Nanobody substitutions against an archaeal PadR family regulator

Target, an archaeal PadR family transcriptional regulator (possibly a single domain): MRGFLSFLILWLLNKKPMNGAELASEIEKRKGFRPNPGTIYPALKELTIKKVIIIKAGNGNRKIYTITPNGKEELEIAKAIFLKTFYDVISK

Starting nanobody (VHH): QVQLVESGGGLVQAGGSLRLSCAASGSTLSKYDIGWYRQAPGKQRDFLAVITDVGVATYADSVKGRFTISRDNAKNTAYLQMNSLKVEDTAVYYCAAFRVSGDRVAYWGQGTQVTVSS

Predicted starting complex, target first:
Amino acid sequence: MRGFLSFLILWLLNKKPMNGAELASEIEKRKGFRPNPGTIYPALKELTIKKVIIIKAGNGNRKIYTITPNGKEELEIAKAIFLKTFYDVISK
Amino acid sequence: QVQLVESGGGLVQAGGSLRLSCAASGSTLSKYDIGWYRQAPGKQRDFLAVITDVGVATYADSVKGRFTISRDNAKNTAYLQMNSLKVEDTAVYYCAAFRVSGDRVAYWGQGTQVTVSS
């Protein structure tokens, strides 16, 4: 499901700002395998284009991603759609 | 191998403007997110702005509204327009390239001095 990775990224960034490596580690904890750079960075790029996340570089030399107010709104909509979509699948 | 060369620094009076350029060679800038940083003597290097490979810009709070980052991929160059300059903006300014599929700065420029006089 193409949107699930993006959903999970947005959900994780709603908890705290993270860089790509930290996101990959958090996703690994939940999915059992680590997304490779060829998977996670295109998803981060798409979310940045949609302005649901932004890049901050803090005091270090690393990109750190942060959810925006638009991103928090999108996350709430996505949670509702996800629950509705998978309720029938899971409940049977 | 990518080389980044900053230019456009110099002496300017407070309230004035400068435009910094970051010219790339050895590869196309279109493959990179580009950042600007500055470092005053005795201080840590501060993040100022970043622009993604597709043109989405983000700024540090200290410069938001005064500085504008841009890029011209046809000229293989990124820019930092600095308006309403203050004495505390005095620093060496660096551009940096991040690989789109990475977290860390891959290449730094050599720096250009900006001095704001009162």
């Amino acid at each position: 499901m193409r949107g699930f990775l993006s959903f999970l990224i947005l959900w994780l960034l709603n908890k705290k700002p993270m860089n790509g490596a930290e996101l990959a580690s958090e996703i690994e904890k939940r999915k059992g395998f680590r997304p490779n750079p060829g998977t996670i960075y295109p998803a981060l790029k798409e979310l940045t284009i949609k302005k649901v996340i932004i890049i901050k570089a803090g005091n270090g030399n690393r990109k750190i991603y942060t959810i925006t107010p638009n991103g928090k709104e999108e996350l709430e909509i996505a949670k509702a759609i996800f629950l509705k979509t998978f309720y029938d699948v899971i409940s049977k | 191998q990518v080389q980044l060369v900053e230019s456009g620094g110099g002496l300017v009076q407070a309230g004035g403007s400068l435009r910094l350029s970051c010219a790339a060679s050895g590869s196309t800038l279109s493959k990179y997110d580009i950042g600007w940083y500055r470092q005053a003597p005795g201080k840590q290097r501060d993040f100022l702005a970043v622009i993604t490979d597709v043109g989405v810009a983000t700024y540090a709070d200290s410069v938001k509204g005064r500085f504008t980052i841009s890029r011209d991929n046809a000229k293989n160059t990124a820019y930092l327009q600095m308006n309403s300059l203050k004495v505390e903006d005095t620093a060496v300014y660096y551009c940096a390239a991040f690989r789109v599929s990475g977290d860390r700065v891959a290449y730094w420029g050599q720096g250009t001095q900006v001095t704001v006089s009162s």

The site on the target includes helical residues Gly20, Ala21, Tyr41, Lys45, Thr48 and Ile49, strand residues Ile54 and Ile55, and a loop running from Lys56 to Lys63. The nanobody's CDR2 faces the strand and the helix bearing Lys45, while CDR3 runs along Asn61 to Lys63 and reaches Gly20 and Tyr41. Numbering is sequential along each chain and follows no antibody scheme.

All structures and binding outcomes here are computed, and none has been tested by experiment. Each mutant is made from and compared with the reference, the best design up to that point. Substitutions are always in the nanobody.

1. T58S is predicted to be advantageous. In CDR2, Thr58 rests against target Ile54 and Ile55 and hydrogen-bonds to the Ile55 backbone. Serine keeps the bond and gives up the packing in this model, suggesting that the hydroxyl matters more than the methyl group beside the strand. This mutant becomes the reference.

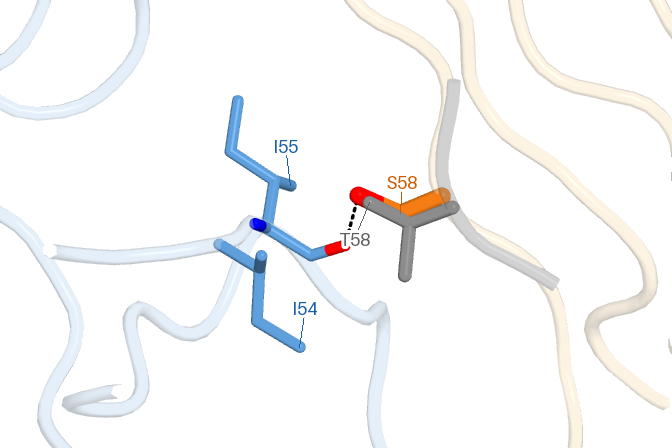
T58S beside target Ile54 and Ile55, with the old side chain gray, the new one orange and target residues blue. Each close-up shows one of several predicted models, with close polar atoms joined by dashes; the description keeps to bonds found in a majority of the models.

2. F98Y leaves predicted binding about the same. Phe98 in CDR3 lies against target Arg62 and Lys63, and tyrosine retains only the Lys63 contact. The ring seems to serve much as before, with no new bond from its hydroxyl. The reference keeps Phe98.

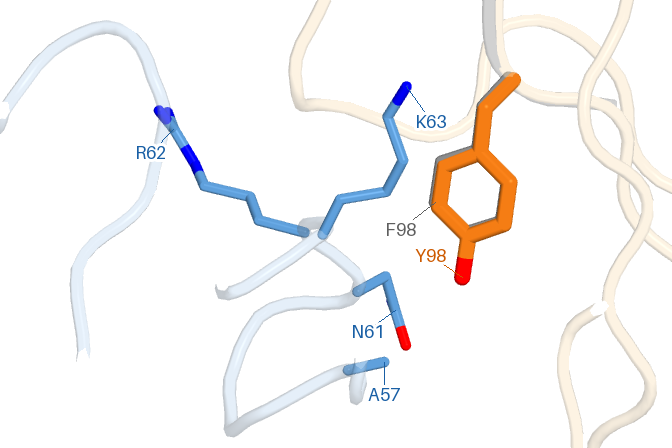
F98Y with target Ala57, Asn61, Arg62 and Lys63.

3. With S58L, predicted binding is much weaker, and no reliable pose emerges. Leucine cannot replace the serine's hydrogen bond to the backbone of target Ile55, and its bulk may crowd the strand. Ser58 stays.

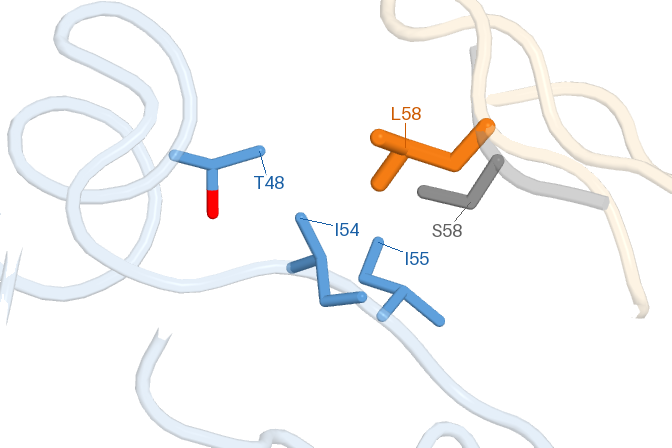
S58L with target Thr48, Ile54 and Ile55.

4. Predicted binding is stronger for V50I/V54A/G102R. In CDR2, the longer Ile50 keeps valine's contact with target Ile55 and also reaches Lys63. Ala54 still touches target Ile49 but loses valine's contact with Lys45, and neighboring nanobody Val56 now meets Ile49 too. In CDR3, Arg102 makes the same backbone hydrogen bond to target Lys63 as glycine. Better hydrophobic fit is a plausible explanation, although no single substitution can be credited. All three pass into the new reference.

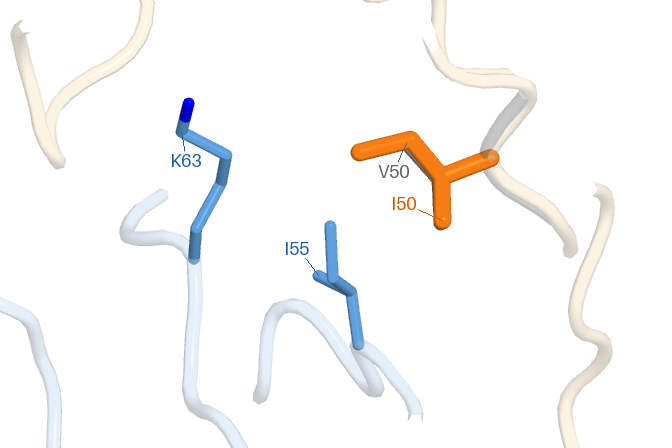
V50I with target Ile55 and Lys63.

5. A54Y/R102S/D103L is predicted to be highly damaging, and the complex cannot be modelled with confidence. In the reference, Asp103 of CDR3 hydrogen-bonds to target Tyr41 and the backbones of Gly20 and Ala21, pairs backbone to backbone with Lys63, and touches Asn19 and Arg62. Leucine has no polar group for the side-chain bonds. Tyrosine may also be too large beside target Ile49, and the effect of serine at 102 cannot be separated out.

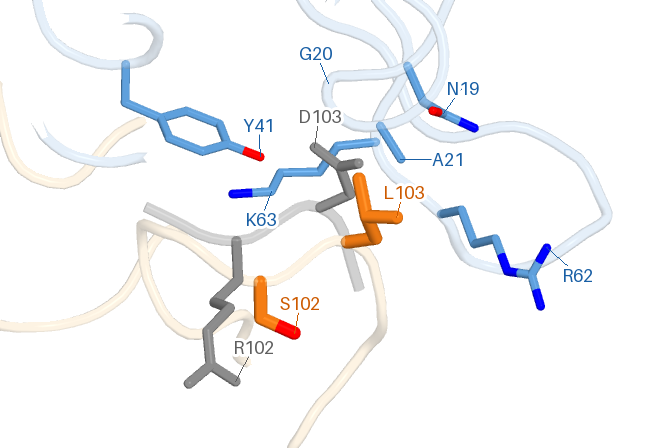
D103L and R102S with target Asn19, Gly20, Ala21, Tyr41, Arg62 and Lys63.

6. D33Y makes predicted binding far weaker and leaves the pose uncertain. Asp33 in CDR1 forms a salt bridge with target Lys63. Replacing it with a large neutral ring removes that charge pairing, which may be what this otherwise unchanged nanobody cannot absorb. Asp33 is retained.

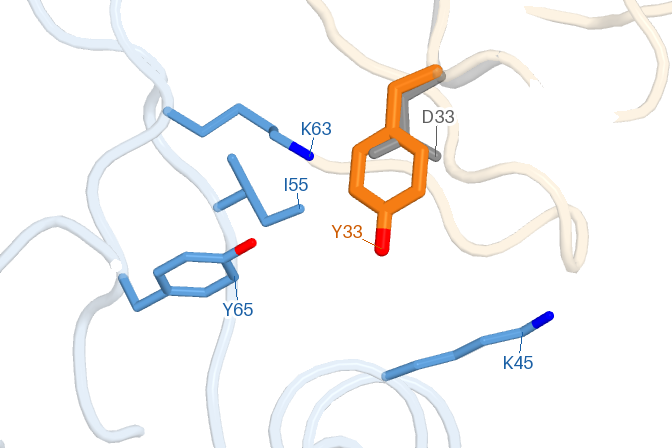
D33Y laid onto the reference pose, with target Lys45, Ile55, Lys63 and Tyr65.

7. V105D is predicted to be severely damaging. Val105 in CDR3 packs against target Asn61, and their backbones share a hydrogen bond. Aspartate holds no stable contact with the target, and nanobody Ser101 also loses touch with target Tyr41. A charge in place of the nonpolar side chain appears to unsettle the loop beyond the substituted position.

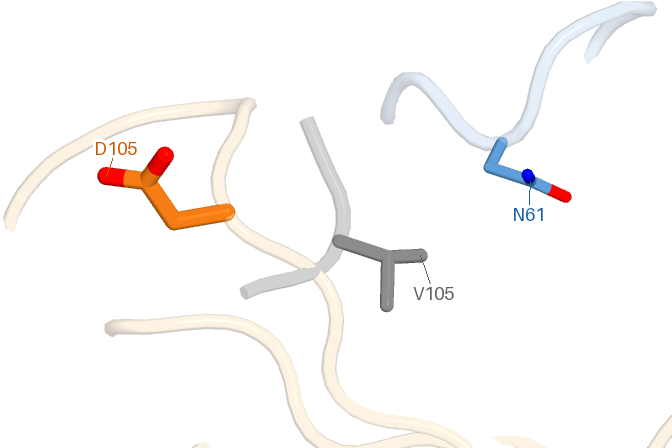
V105D with target Asn61.

8. For T52S/S58K/S101G, predicted binding is much weaker, with no dependable pose. In the reference, Thr52 of CDR2 only grazes target Thr48 and Ile55, Ser58 touches Ile54 while bonding to the Ile55 backbone, and Ser101 rests on Tyr41. Lysine puts a long charged chain where leucine was already unfavorable, so it is a likely contributor. The two smaller replacements may add to the loss.

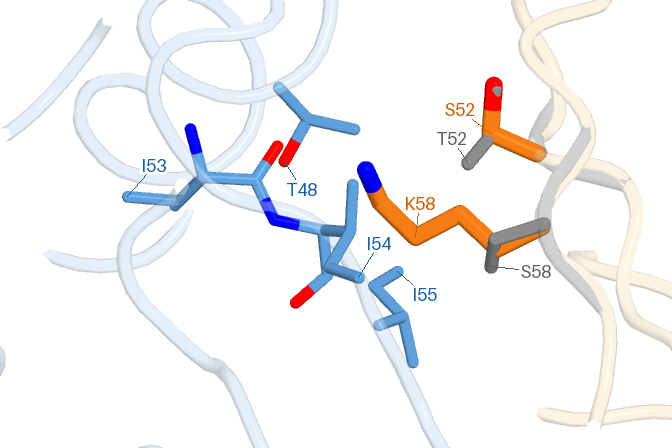
S58K and T52S laid onto the reference pose, with target Thr48, Ile53, Ile54 and Ile55.

9. F98G/R102K/D103T is predicted to be very damaging and yields no convincing complex. Glycine removes the ring that lies against target Lys63, and threonine removes the carboxylate directed at Gly20, Ala21 and Tyr41. Lysine at 102 looks milder, since it keeps the charge and the contact there is through the backbone, but the three effects are not resolved.

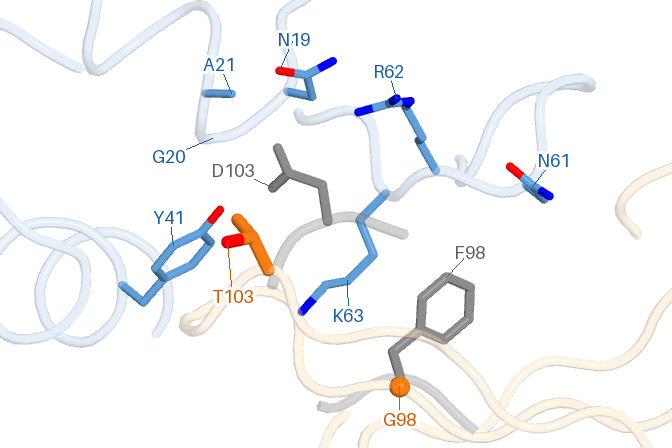
D103T and F98G laid onto the reference pose, with target Asn19, Gly20, Ala21, Tyr41, Asn61, Arg62 and Lys63.

10. S101I gives far weaker predicted binding. Ser101 sits against target Tyr41, whereas isoleucine finds no lasting contact and the nanobody shifts to a different pose. Although a hydrophobic residue might seem a good partner for an aromatic ring, this part of CDR3 probably lacks room for a bulky branched side chain.

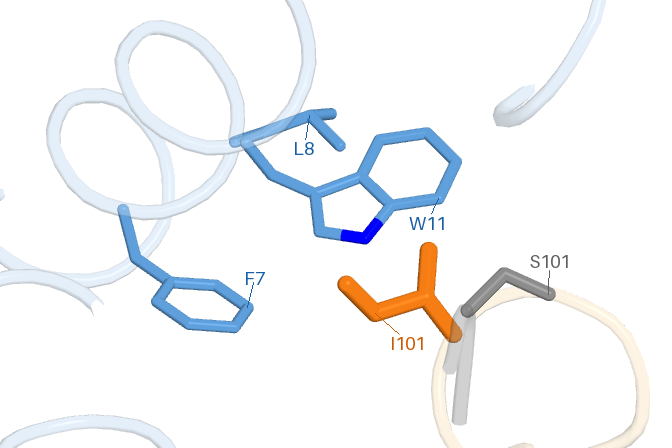
S101I, with the reference nanobody laid onto the mutant's pose and target Phe7, Leu8 and Trp11 drawn.

11. Predicted binding is much weaker with D103P, and no pose can be trusted. Proline lacks the carboxylate that bonds to target Gly20, Ala21 and Tyr41. It also constrains the main chain and has no amide hydrogen, which could disrupt the pairing with Lys63. This mutant isolates the importance of position 103 without separating side-chain from backbone effects.

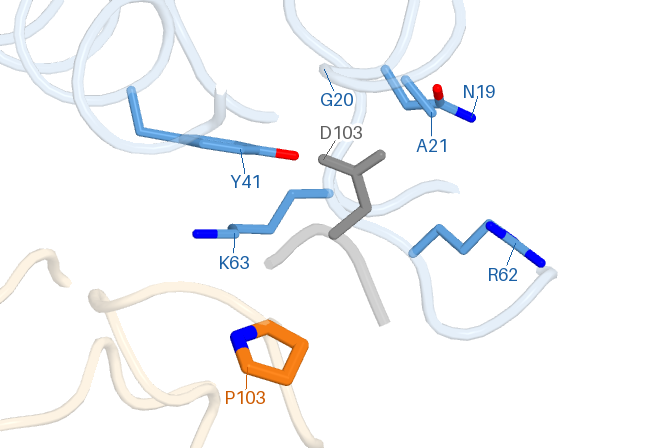
D103P laid onto the reference pose, with target Asn19, Gly20, Ala21, Tyr41, Arg62 and Lys63.

12. V56L/S101V/D103S is predicted to be strongly damaging, again without a settled pose. Leucine enlarges the CDR2 residue that fits against target Thr48 and Ile49, and valine brings branching next to Tyr41, as isoleucine did. Serine at 103 is polar but probably too short to reproduce the aspartate's bonds. Any of these could contribute.

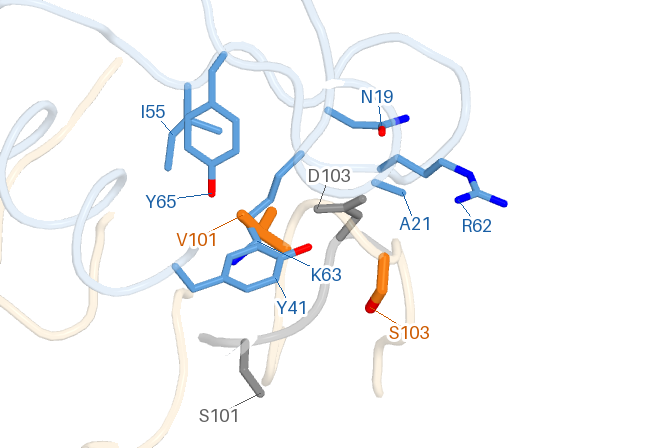
D103S and S101V laid onto the reference pose, with target Asn19, Ala21, Tyr41, Ile55, Arg62, Lys63 and Tyr65.

13. With S58T/F98L/D103E, predicted binding is far weaker and the placement is unreliable. Threonine at 58 supported a pose in the starting design, so it is unlikely to explain this alone. Leucine removes the aromatic face beside target Lys63, while glutamate keeps the charge at 103 but extends it by a carbon. The bonds to target Gly20, Ala21 and Tyr41 may need aspartate's exact reach, although this mutant does not isolate that.

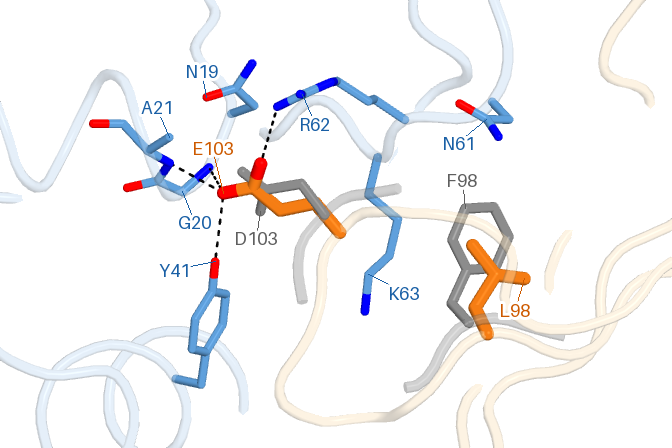
D103E and F98L with target Asn19, Gly20, Ala21, Tyr41, Asn61, Arg62 and Lys63.

14. D33Y/R99L/R102G is predicted to be tolerated, with binding about level with the reference. Tyr33 trades the salt bridge for packing against target Ile55 and Lys63. Leu99 and Gly102 keep the arginines' backbone hydrogen bonds to Lys63, though nanobody Val100 loses its own. Framework Tyr37 gains a bond to the backbone of target Gly60.

Since D33Y alone is highly unfavorable, one or both CDR3 substitutions evidently compensate. Removing arginines may offset the lost negative charge near a basic target loop, but the contacts do not establish this. The reference is unchanged.

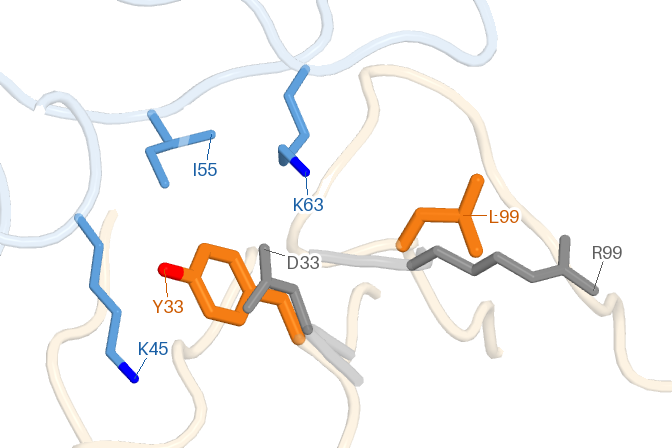
D33Y and R99L with target Lys45, Ile55 and Lys63.

15. D33F is predicted to be highly damaging and produces no credible pose. Like tyrosine, phenylalanine gives up the salt bridge to target Lys63. With Arg99 and Arg102 still present, neither aromatic residue appears able to stand in for aspartate.

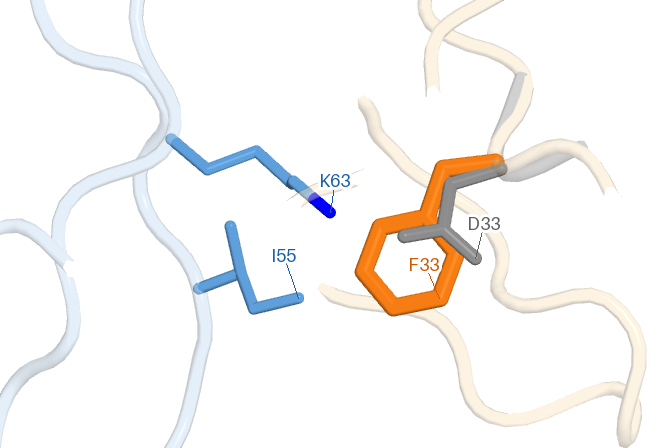
D33F laid onto the reference pose, with target Ile55 and Lys63.

16. Predicted binding is weaker for T52A. Threonine and alanine both make only marginal contact with target Thr48 and Ile55, but nanobody Val56 loses its packing against Ile49. Thr52 may therefore help indirectly by holding CDR2 in shape, and it stays.

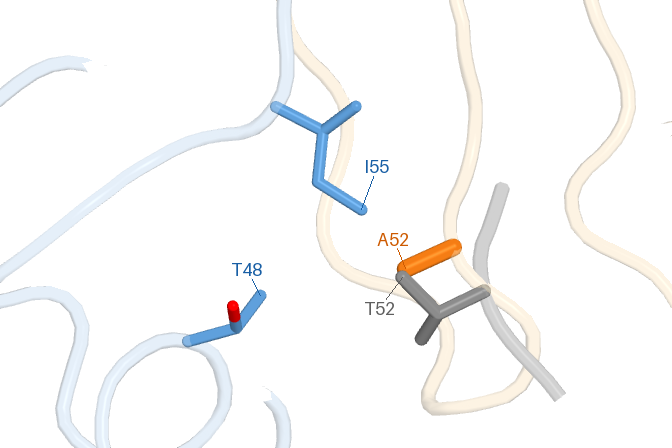
T52A with target Thr48 and Ile55.

17. V105P is predicted to be damaging. Proline still packs against target Asn61 but loses the backbone hydrogen bond, consistent with its missing amide hydrogen. Nanobody Asp103 also stops packing against target Gly20. Framework Tyr37 gains contact with Asn61 and a bond to its backbone, apparently too little to compensate. The loss is smaller than with aspartate, perhaps because the nonpolar contact survives.

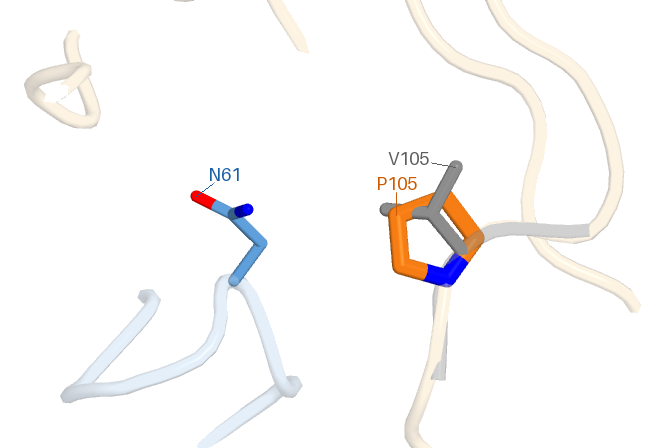
V105P with target Asn61.

18. S58I/F98D/V100Y makes predicted binding much weaker, and no clear pose is found. Isoleucine removes the hydroxyl that bonds to target Ile55. Aspartate replaces the ring against Lys63, and tyrosine adds bulk at a CDR3 position that binds Lys63 through its backbone. A negative charge near that lysine is not enough to preserve the modelled complex, though the individual costs are unknown.

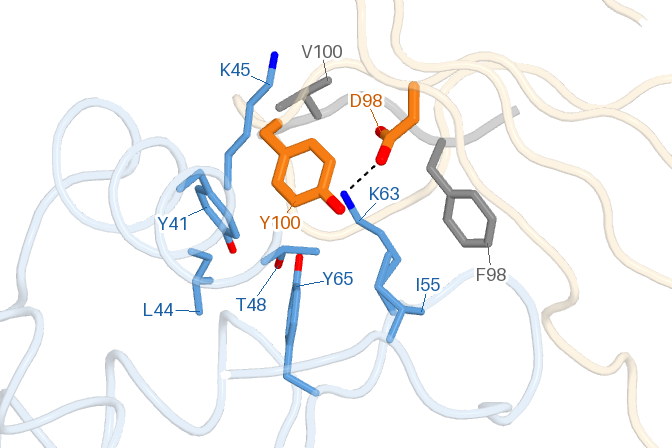
V100Y and F98D with target Tyr41, Leu44, Lys45, Thr48, Ile55, Lys63 and Tyr65.

19. D53A/S101M/D103Y is predicted to be severely damaging, leaving no well-defined complex. Alanine removes the CDR2 salt bridge between Asp53 and target Lys45. Methionine and tyrosine both add bulk near target Tyr41, and the latter eliminates the carboxylate at 103. With those two sensitive positions changed as well, the value of the salt bridge remains open.

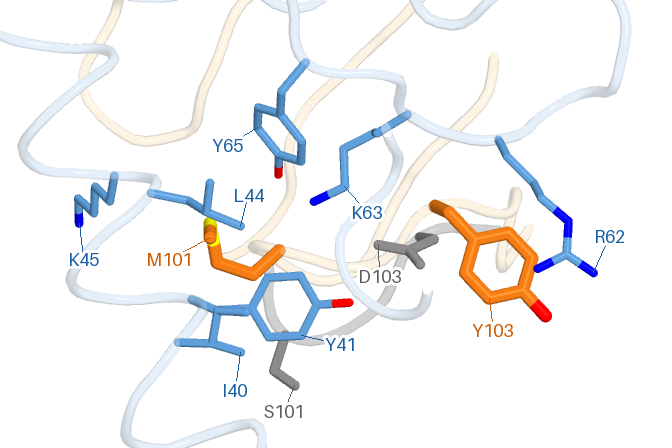
D103Y and S101M laid onto the reference pose, with target Ile40, Tyr41, Leu44, Lys45, Arg62, Lys63 and Tyr65.

The best design overall is mutant 4, which carries V50I/V54A/T58S/G102R. Its predicted binding is stronger than that of the starting nanobody, and confidence in the modelled interface is moderate.

Final sequence: QVQLVESGGGLVQAGGSLRLSCAASGSTLSKYDIGWYRQAPGKQRDFLAIITDAGVASYADSVKGRFTISRDNAKNTAYLQMNSLKVEDTAVYYCAAFRVSRDRVAYWGQGTQVTVSS

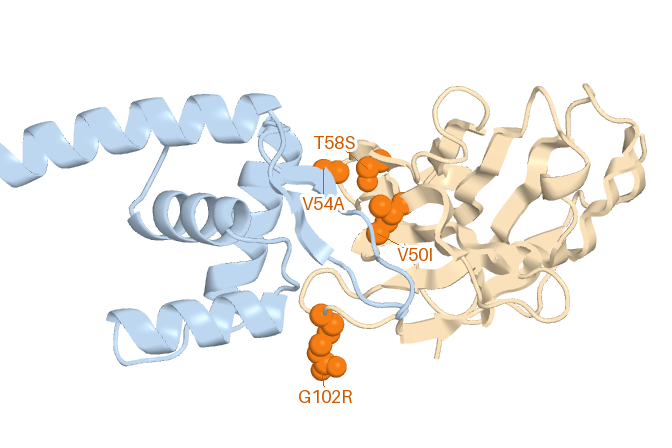
The whole final complex, with the target pale blue, the nanobody pale orange and side chains that differ from the start as orange spheres.

Against this target, the predictions favor a CDR3 whose backbone follows Asn61 to Lys63. Nanobody positions 99, 100, 102 and 103 make backbone hydrogen bonds to target Lys63, and the side chains at 99 and 102 can vary in at least one combination. Asp103 also ties the loop to target Gly20, Ala21 and Tyr41, and every mutant replacing it fares far worse, though only proline is tried alone. Position 101 appears to need a small residue such as serine, 98 accepts phenylalanine or tyrosine, and 105 favors a nonpolar residue with a free backbone amide, such as valine.

Along the target's strand and adjoining helix, the predictions favor a small hydroxyl at nanobody position 58, preferably serine, and threonine at 52. Ile50, Ala54 and Val56 together supply compact hydrophobic packing against target Ile55, Ile49 and Thr48. Asp33 and Asp53 complement target Lys63 and Lys45, although Asp53 is never tested alone. The changes to avoid are bulk at 58 or 101, proline at 103 or 105, aspartate at 105, and an aromatic residue at 33 without compensating substitutions in CDR3.